User: My starting design is a 79-residue minibinder against the type III pantothenate kinase of Leptotrichia hofstadii.

Target: MAAKKLYPEKELLIIDFGTATTFDMIKDSTYMGGCILPGITLSINALFSNTAALPKIEFTEPETVLGINTISQINAGIFYGNVGAIKELILQYKNSFPNTYVIATGGQGQKISEYIEEIDEYVAKLGEMGIFEFYTKLHKNK

Starting design: NPPPTRREILEDLRRKEAFLEKYADRSPLAAKALAATREAIRVLEESGGPEDEPIPKEEWLPVHAAKQNYLDFIFSPNN

Structure prediction before any mutation:
């Protein structure tokens, strides 16, 4: 409902930066399928799941790909690796759907989507916003 | 690659439902995922759309929510 209401008549790629990062393609009002890859959260969990010695690790935007200690090297690899993977997957969808509008959602991906010019718009809570936005537009004007 | 049909999506959701039912009474994440999965099944079944056709984007939102909650459960350290 929200995607239809806000972005009618577009080819839509929806990227959800959750525990895993999911890609879902919609064309001509039809769900076309998608893919799933590990996201930042899963990548961090995989690296730290077998150690009790490390403190809680929050994702931080790296200043450089050349980390100077183990933690900053991990952050650089996860961040730039995910940016590269997402850009490549967007390219693959656009090869089949050249007029795709790319919407990102999920709270964990707001920072990473700023580095990906191929993402056209970030929407914080697409699913929850859909019912509310539809209801608001119905009551506001019509 | 043809898009997934309503039947294929429902079969995947029903496999997830059966799995999640085993954990829902002892995992809040599993209970949340089960509820989202059952909502997606209900929407797809009540739509009356052709079984061998893809689903429209309006029906995708509950399917997406079910997928996200399922992934949250199976990849949680506390599942």
């Amino acid at each position: 409902m929200a995607a239809k209401k806000l972005y009618p008549e577009k080819e839509l790629l929806i990227i959800d930066f959750g525990t895993a990062t999911t890609f879902d393609m919609i064309k001509d009002s039809t769900y076309m399928g998608g893919c799933i890859l590990p996201g930042i959260t899963l990548s961090i969990n995989a690296l730290f799941s077998n150690t009790a010695a490390l403190p809680k690790i929050e994702f931080t935007e790296p200043e450089t790909v050349l980390g100077i200690n183990t933690i900053s090297q991990i952050n650089a690899g996860i961040f730039y690796g995910n940016v590269g993977a997402i850009k490549e997957l967007i390219l693959q969808y656009k090869n089949s759907f050249p007029n795709t509008y790319v919407i990102a959602t999920g709270g964990q991906g707001q920072k990473i989507s700023e580095y990906i010019e191929e993402i056209d718009e970030y929407v914080a809570k697409l699913g929850e916003m859909g019912i509310f936005e539809f209801y608001t537009k119905l009551h506001k004007n019509k | 690659n043809p898009p997934p049909t309503r039947r294929e999506i429902l079969e995947d959701l029903r496999r997830k439902e059966a799995f999640l039912e085993k954990y829902a009474d002892r995992s809040p994440l599993a209970a949340k995922a089960l509820a989202a999965t059952r909502e997606a099944i209900r929407v797809l079944e009540e739509s009356g759309g052709p079984e061998d056709e893809p689903i429209p984007k309006e029906e995708w939102l509950p399917v997406h929510a079910a997928k996200q909650n399922y992934l949250d459960f199976i990849f949680s350290p506390n599942n």

How does it sit?

Expert: Mostly along its third helix. Binder K57, W60, L71 and F75 meet hydrophobic target residues, while H64, K67, Q68 and D72 face a polar patch formed by target D16, T19, T22 and D24. Binder loops lie against the target strand from T30 to G33.

All structures and outcomes here are computed, with each effect reflecting a predicted interface score that no experiment has confirmed. Each design is compared with its parent, the best one so far.

User: What happens with P to K at position 54 and P to N at position 56 of the binder?

Expert: The pair is predicted to diminish binding. In the parent, these loop prolines lie against or near target T30; without them, the binder cannot be placed reliably. Their rigidity may help shape the loop, but neither substitution is tested alone.

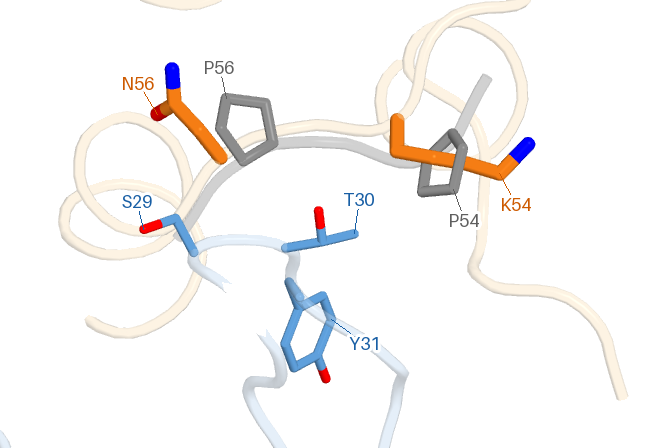
P to K at position 54 and P to N at position 56 near target S29, T30 and Y31, with old side chains gray, new ones orange and target residues blue. Throughout, dashed lines are the polar contacts of just the one model drawn; the text goes by what most predictions agree on, which may be fewer bonds.

User: And E to L at position 58?

Expert: Computed binding goes down, and the binder's placement becomes uncertain. Binder E58, in the third helix, has no consistent contact with the target, so contacts do not explain this loss.

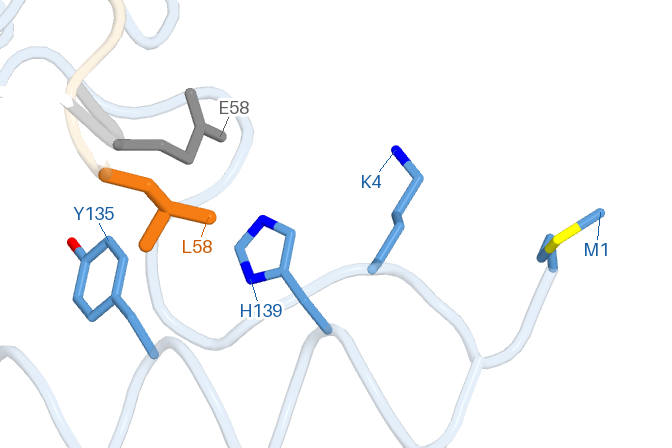
E to L at position 58, with target M1, K4, Y135 and H139.

User: What about P to K at position 4 with Q to E at position 68?

Expert: This design is far inferior by the score, with no dependable binding arrangement. In the parent, binder P4 rests on target Y31 and G33, and binder Q68 hydrogen-bonds to target T22 beside D16. Glutamate might repel that aspartate, though either substitution could be responsible.

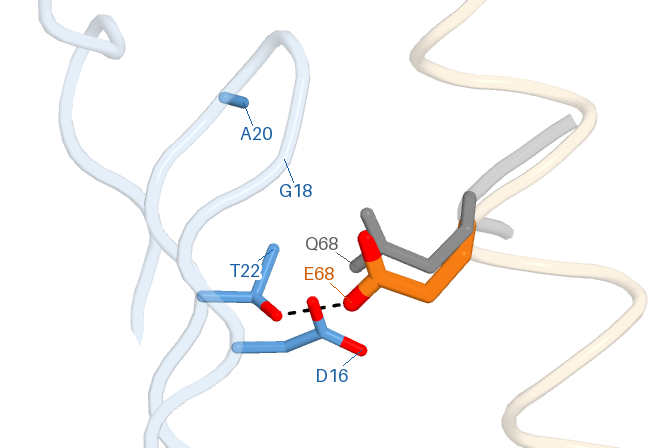
Q to E at position 68, with target D16, G18, A20 and T22.

User: What does K to R at position 67 do?

Expert: It is predicted to boost binding, and this design becomes the parent. Like lysine, arginine lies against target T22 and forms a salt bridge with target D24; its broader charged group may fit there better. Elsewhere, binder H64 reaches target L126, while binder L71 loses target I36.

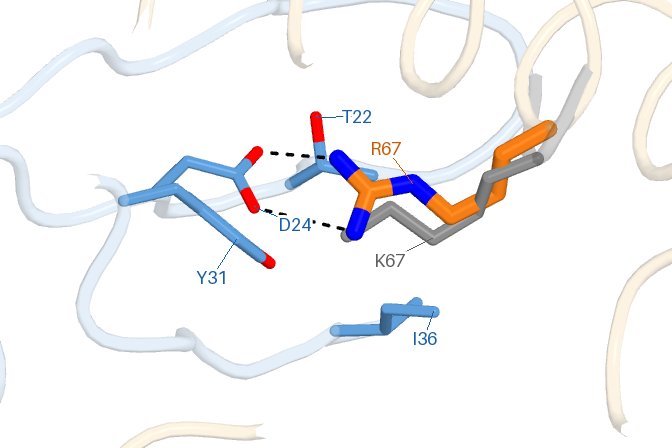
K to R at position 67, with target T22, D24, Y31 and I36.

User: How about K to I at position 16 with W to F at position 60?

Expert: Computed binding goes down sharply. Binder W60 spans target I14, D24, I26 and Y31, whereas the smaller phenylalanine keeps only D24 and Y31. Binder position 16, in the first helix, makes no lasting target contact with either side chain.

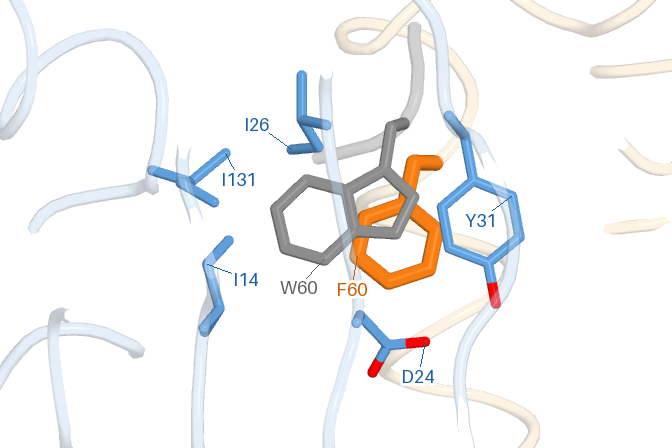
W to F at position 60, with target I14, D24, I26 and Y31.

User: And W to F at position 60 alone?

Expert: It is inferior by the score, though less severely. Contact with target I14 and I26 again disappears, suggesting that tryptophan's larger ring system covers this hydrophobic surface better. The substitution at binder position 16 apparently adds a cost in the previous design, which the contacts do not explain.

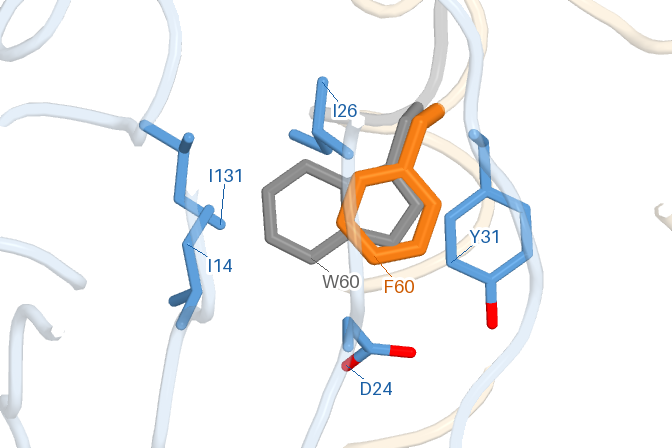
W to F at position 60, beside target I14, I26, Y31 and I131.

User: What about L to K at position 10?

Expert: Computed binding is essentially unchanged, so the parent stays. Neither side chain at this first-helix position engages the target consistently, which may be why the charge is tolerated.

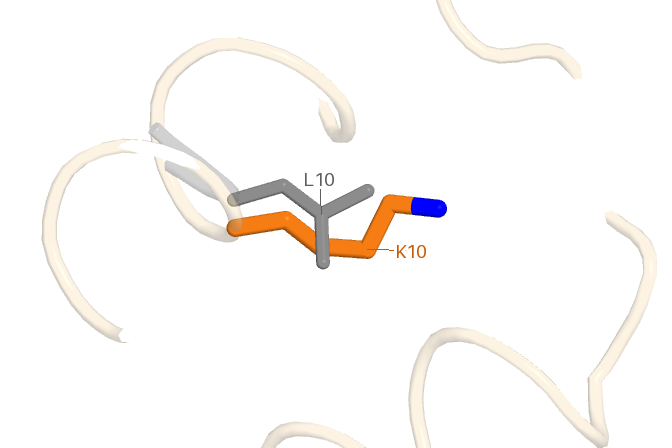
L to K at position 10, with no target residue near enough to show.

User: And D to N at position 72?

Expert: The design is about level by the score and is not carried forward. Asparagine keeps aspartate's hydrogen bond to target T19, so the negative charge seems dispensable.

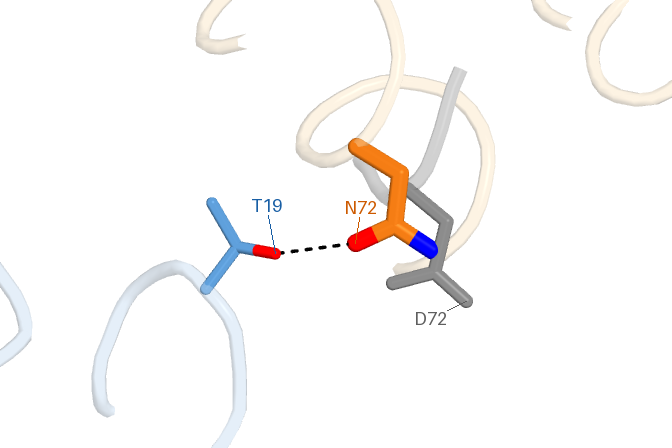
D to N at position 72, beside target T19.

User: How does D to P at position 72 fare?

Expert: It is predicted to diminish binding. Proline only grazes target T19, and the hydrogen bond is gone. That loss could account for the result, as could proline's tendency to distort a helix.

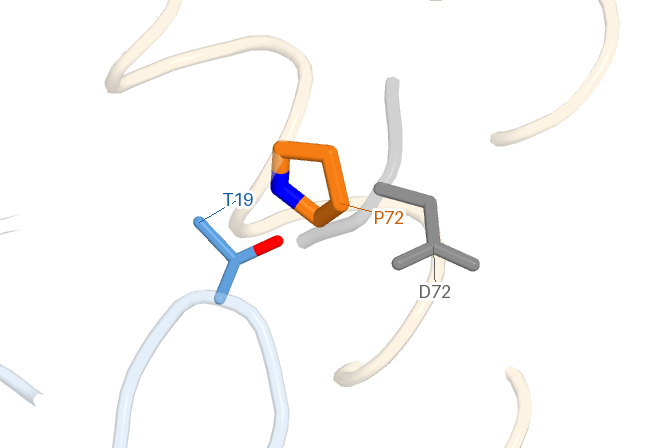
D to P at position 72, beside target T19.

User: What happens with L to D at position 61?

Expert: Computed binding goes down steeply. The leucine, in the third helix, has no stable target contact. Aspartate meets target G130 and F132 and hydrogen-bonds to the backbone of target I131 and F132. However, the binder shifts, and its I55 loses both packing and a backbone hydrogen bond with target Y31. The new bonds seem to come at the expense of a better alignment.

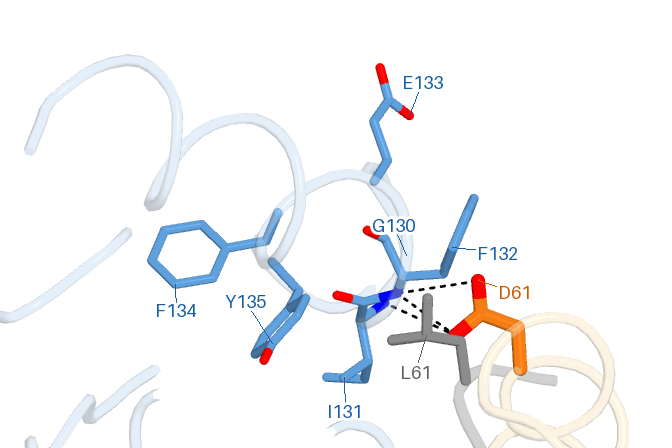
L to D at position 61, with target G130, I131, F132 and F134.

User: What about P to T at position 56 with K to F at position 57?

Expert: This design is superior by the score and becomes the parent. Binder F57 retains lysine's contacts with target I26 and S29, including the backbone hydrogen bond to S29, and adds target I14, I131 and Y135. Binder T56, like the proline, only skims the target. An aromatic ring filling a hydrophobic site is a plausible explanation, though the two substitutions are not separated.

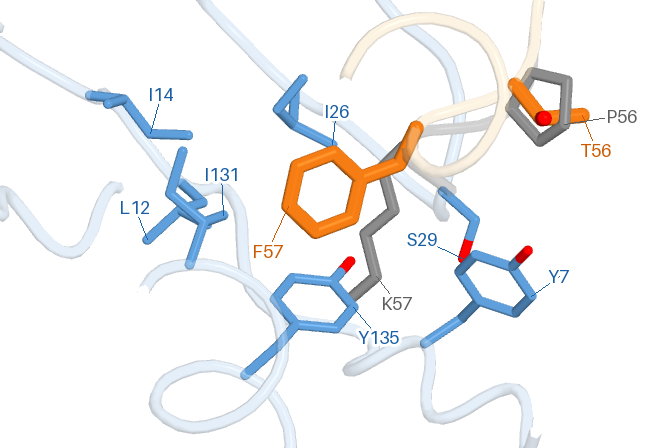
P to T at position 56 and K to F at position 57, with target I14, I26, S29, I131 and Y135.

User: And L to F at position 61 with P to G at position 62?

Expert: Computed binding goes up, and both substitutions are carried forward. Binder L61 touches target E128 and I131 in the parent, whereas F61 spreads across target L126, M129, G130, I131 and F134. Binder I9, F57 and W60 also gain target Y31, L12 and L126, respectively. Binder position 62 stays off the interface. Wider hydrophobic coverage may help, as may removing a helix proline, so neither earns sole credit.

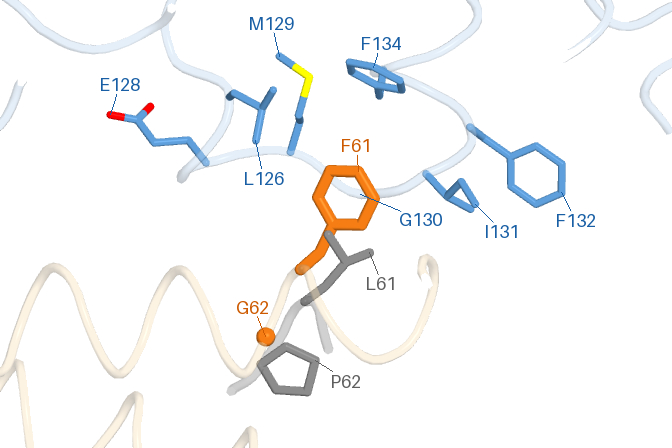
L to F at position 61 and P to G at position 62, with target L126, M129, G130, I131 and F134.

User: How about F to L at position 57 with F to I at position 75?

Expert: Together they are predicted to diminish binding. Binder L57 no longer reaches target L12, I14 or F134, while binder I75 keeps phenylalanine's contacts with target T19 and L42. Binder W60 and F61 also lose target I26 and M129, respectively. Leucine may underfill its site, though a cost at position 75 remains possible.

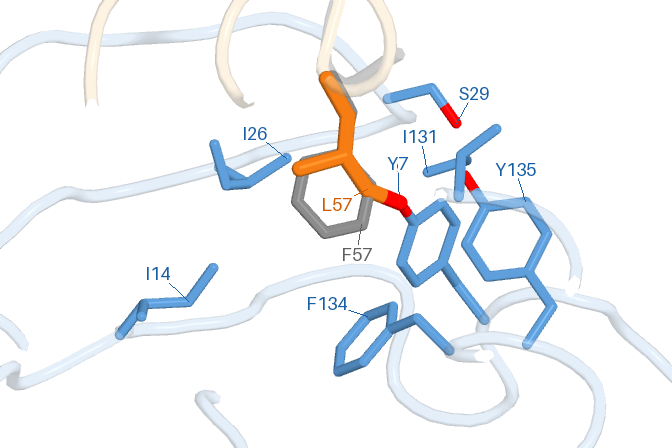
F to L at position 57, with target I14, I26, I131, F134 and Y135.

User: What does W to F at position 60 do in this parent?

Expert: Computed binding again goes down. Phenylalanine holds on to target D24, I26 and Y31 but loses I14 and L126. Target I14 is lost in every design with this substitution, supporting the idea that tryptophan's reach matters.

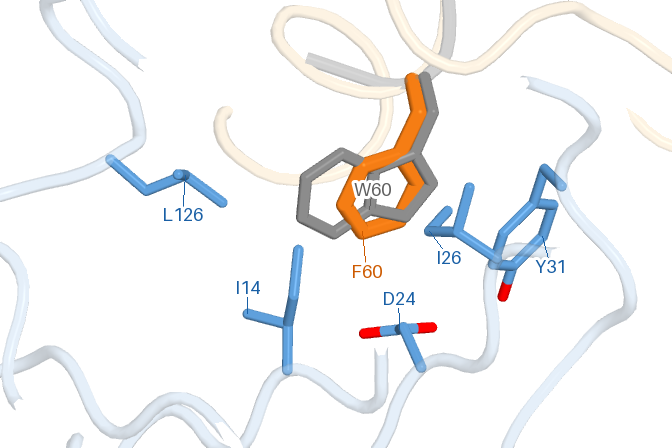
W to F at position 60, with target I14, D24, I26, Y31 and L126.

User: And P to K at position 3 with F to Y at position 57?

Expert: The design is inferior by the score. Binder K3 still meets target M32, as the loop proline does. Binder Y57 keeps target L12, I14, I26 and S29 but loses I131, F134 and Y135 on the target helix. Its hydroxyl may suit this hydrophobic site poorly, although the effect is not isolated.

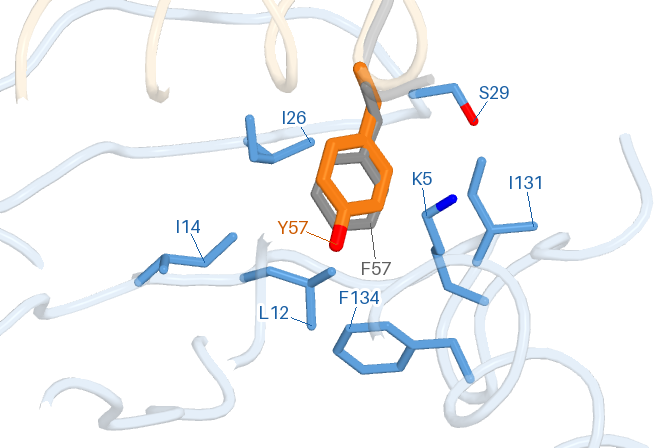
F to Y at position 57, with target L12, I14, I26, I131 and F134.

User: What about H to Y at position 64 with L to N at position 71?

Expert: This pair is predicted to diminish binding. Binder Y64 preserves histidine's hydrogen bond to target D16 and adds packing against target D16, L126 and G127, but binder W60 loses L126. Binder position 71 remains marginal, giving up its faint contact with target I36. Tyrosine might crowd the tryptophan, or asparagine might weaken the helix. With binder R67 and Q68 gaining hydrogen bonds, the contacts offer no clear explanation.

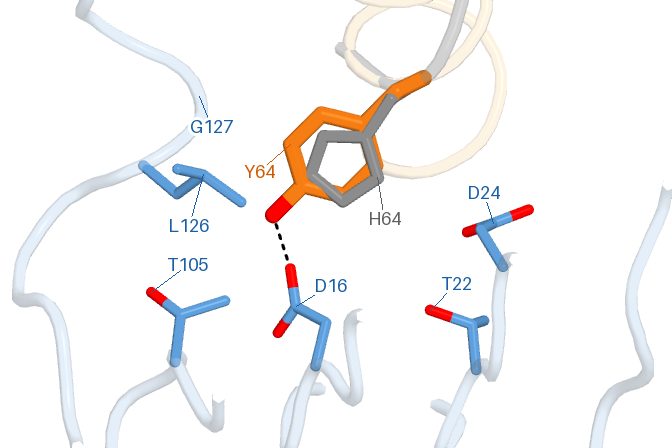
H to Y at position 64, with target D16, T22, L126 and G127.

User: Which design is best overall?

Expert: The one carrying T56, F57, F61, G62 and R67. It is far superior to the start by the score, and its interface is predicted with confidence.

Final design: NPPPTRREILEDLRRKEAFLEKYADRSPLAAKALAATREAIRVLEESGGPEDEPITFEEWFGVHAARQNYLDFIFSPNN

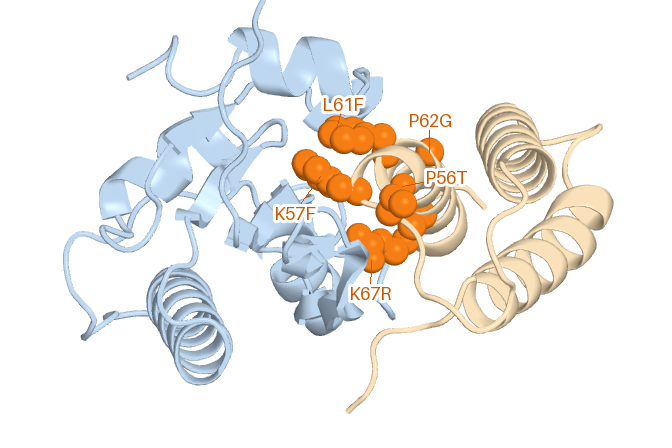
The whole final complex, with the target pale blue, the binder pale orange and side chains that differ from the start as orange spheres.

User: What does this target want from a binder?

Expert: The predictions favor a helix that sets large aromatic side chains into the hydrophobic surface formed by target L12, I14, I26, L126, I131, F134 and Y135. Tryptophan at binder position 60 has the most direct support, while the evidence for phenylalanine at 57 and 61 comes from paired substitutions.

Farther along, they favor polar partners: arginine at 67 for target D24, and a hydrogen-bonding aspartate or asparagine at 72 for target T19. The best design also retains binder H64 and Q68 against target D16 and T22, binder F75 against target L42, and backbone hydrogen bonds from binder positions 55 and 57 to target Y31 and S29.

They disfavor a smaller ring at binder position 60, aspartate at 61, proline at 72 and leucine at 58. Less certainly, since these come in pairs, they argue against leucine or tyrosine at 57, glutamate at 68, and lysine in place of the loop prolines at 3, 4 and 54.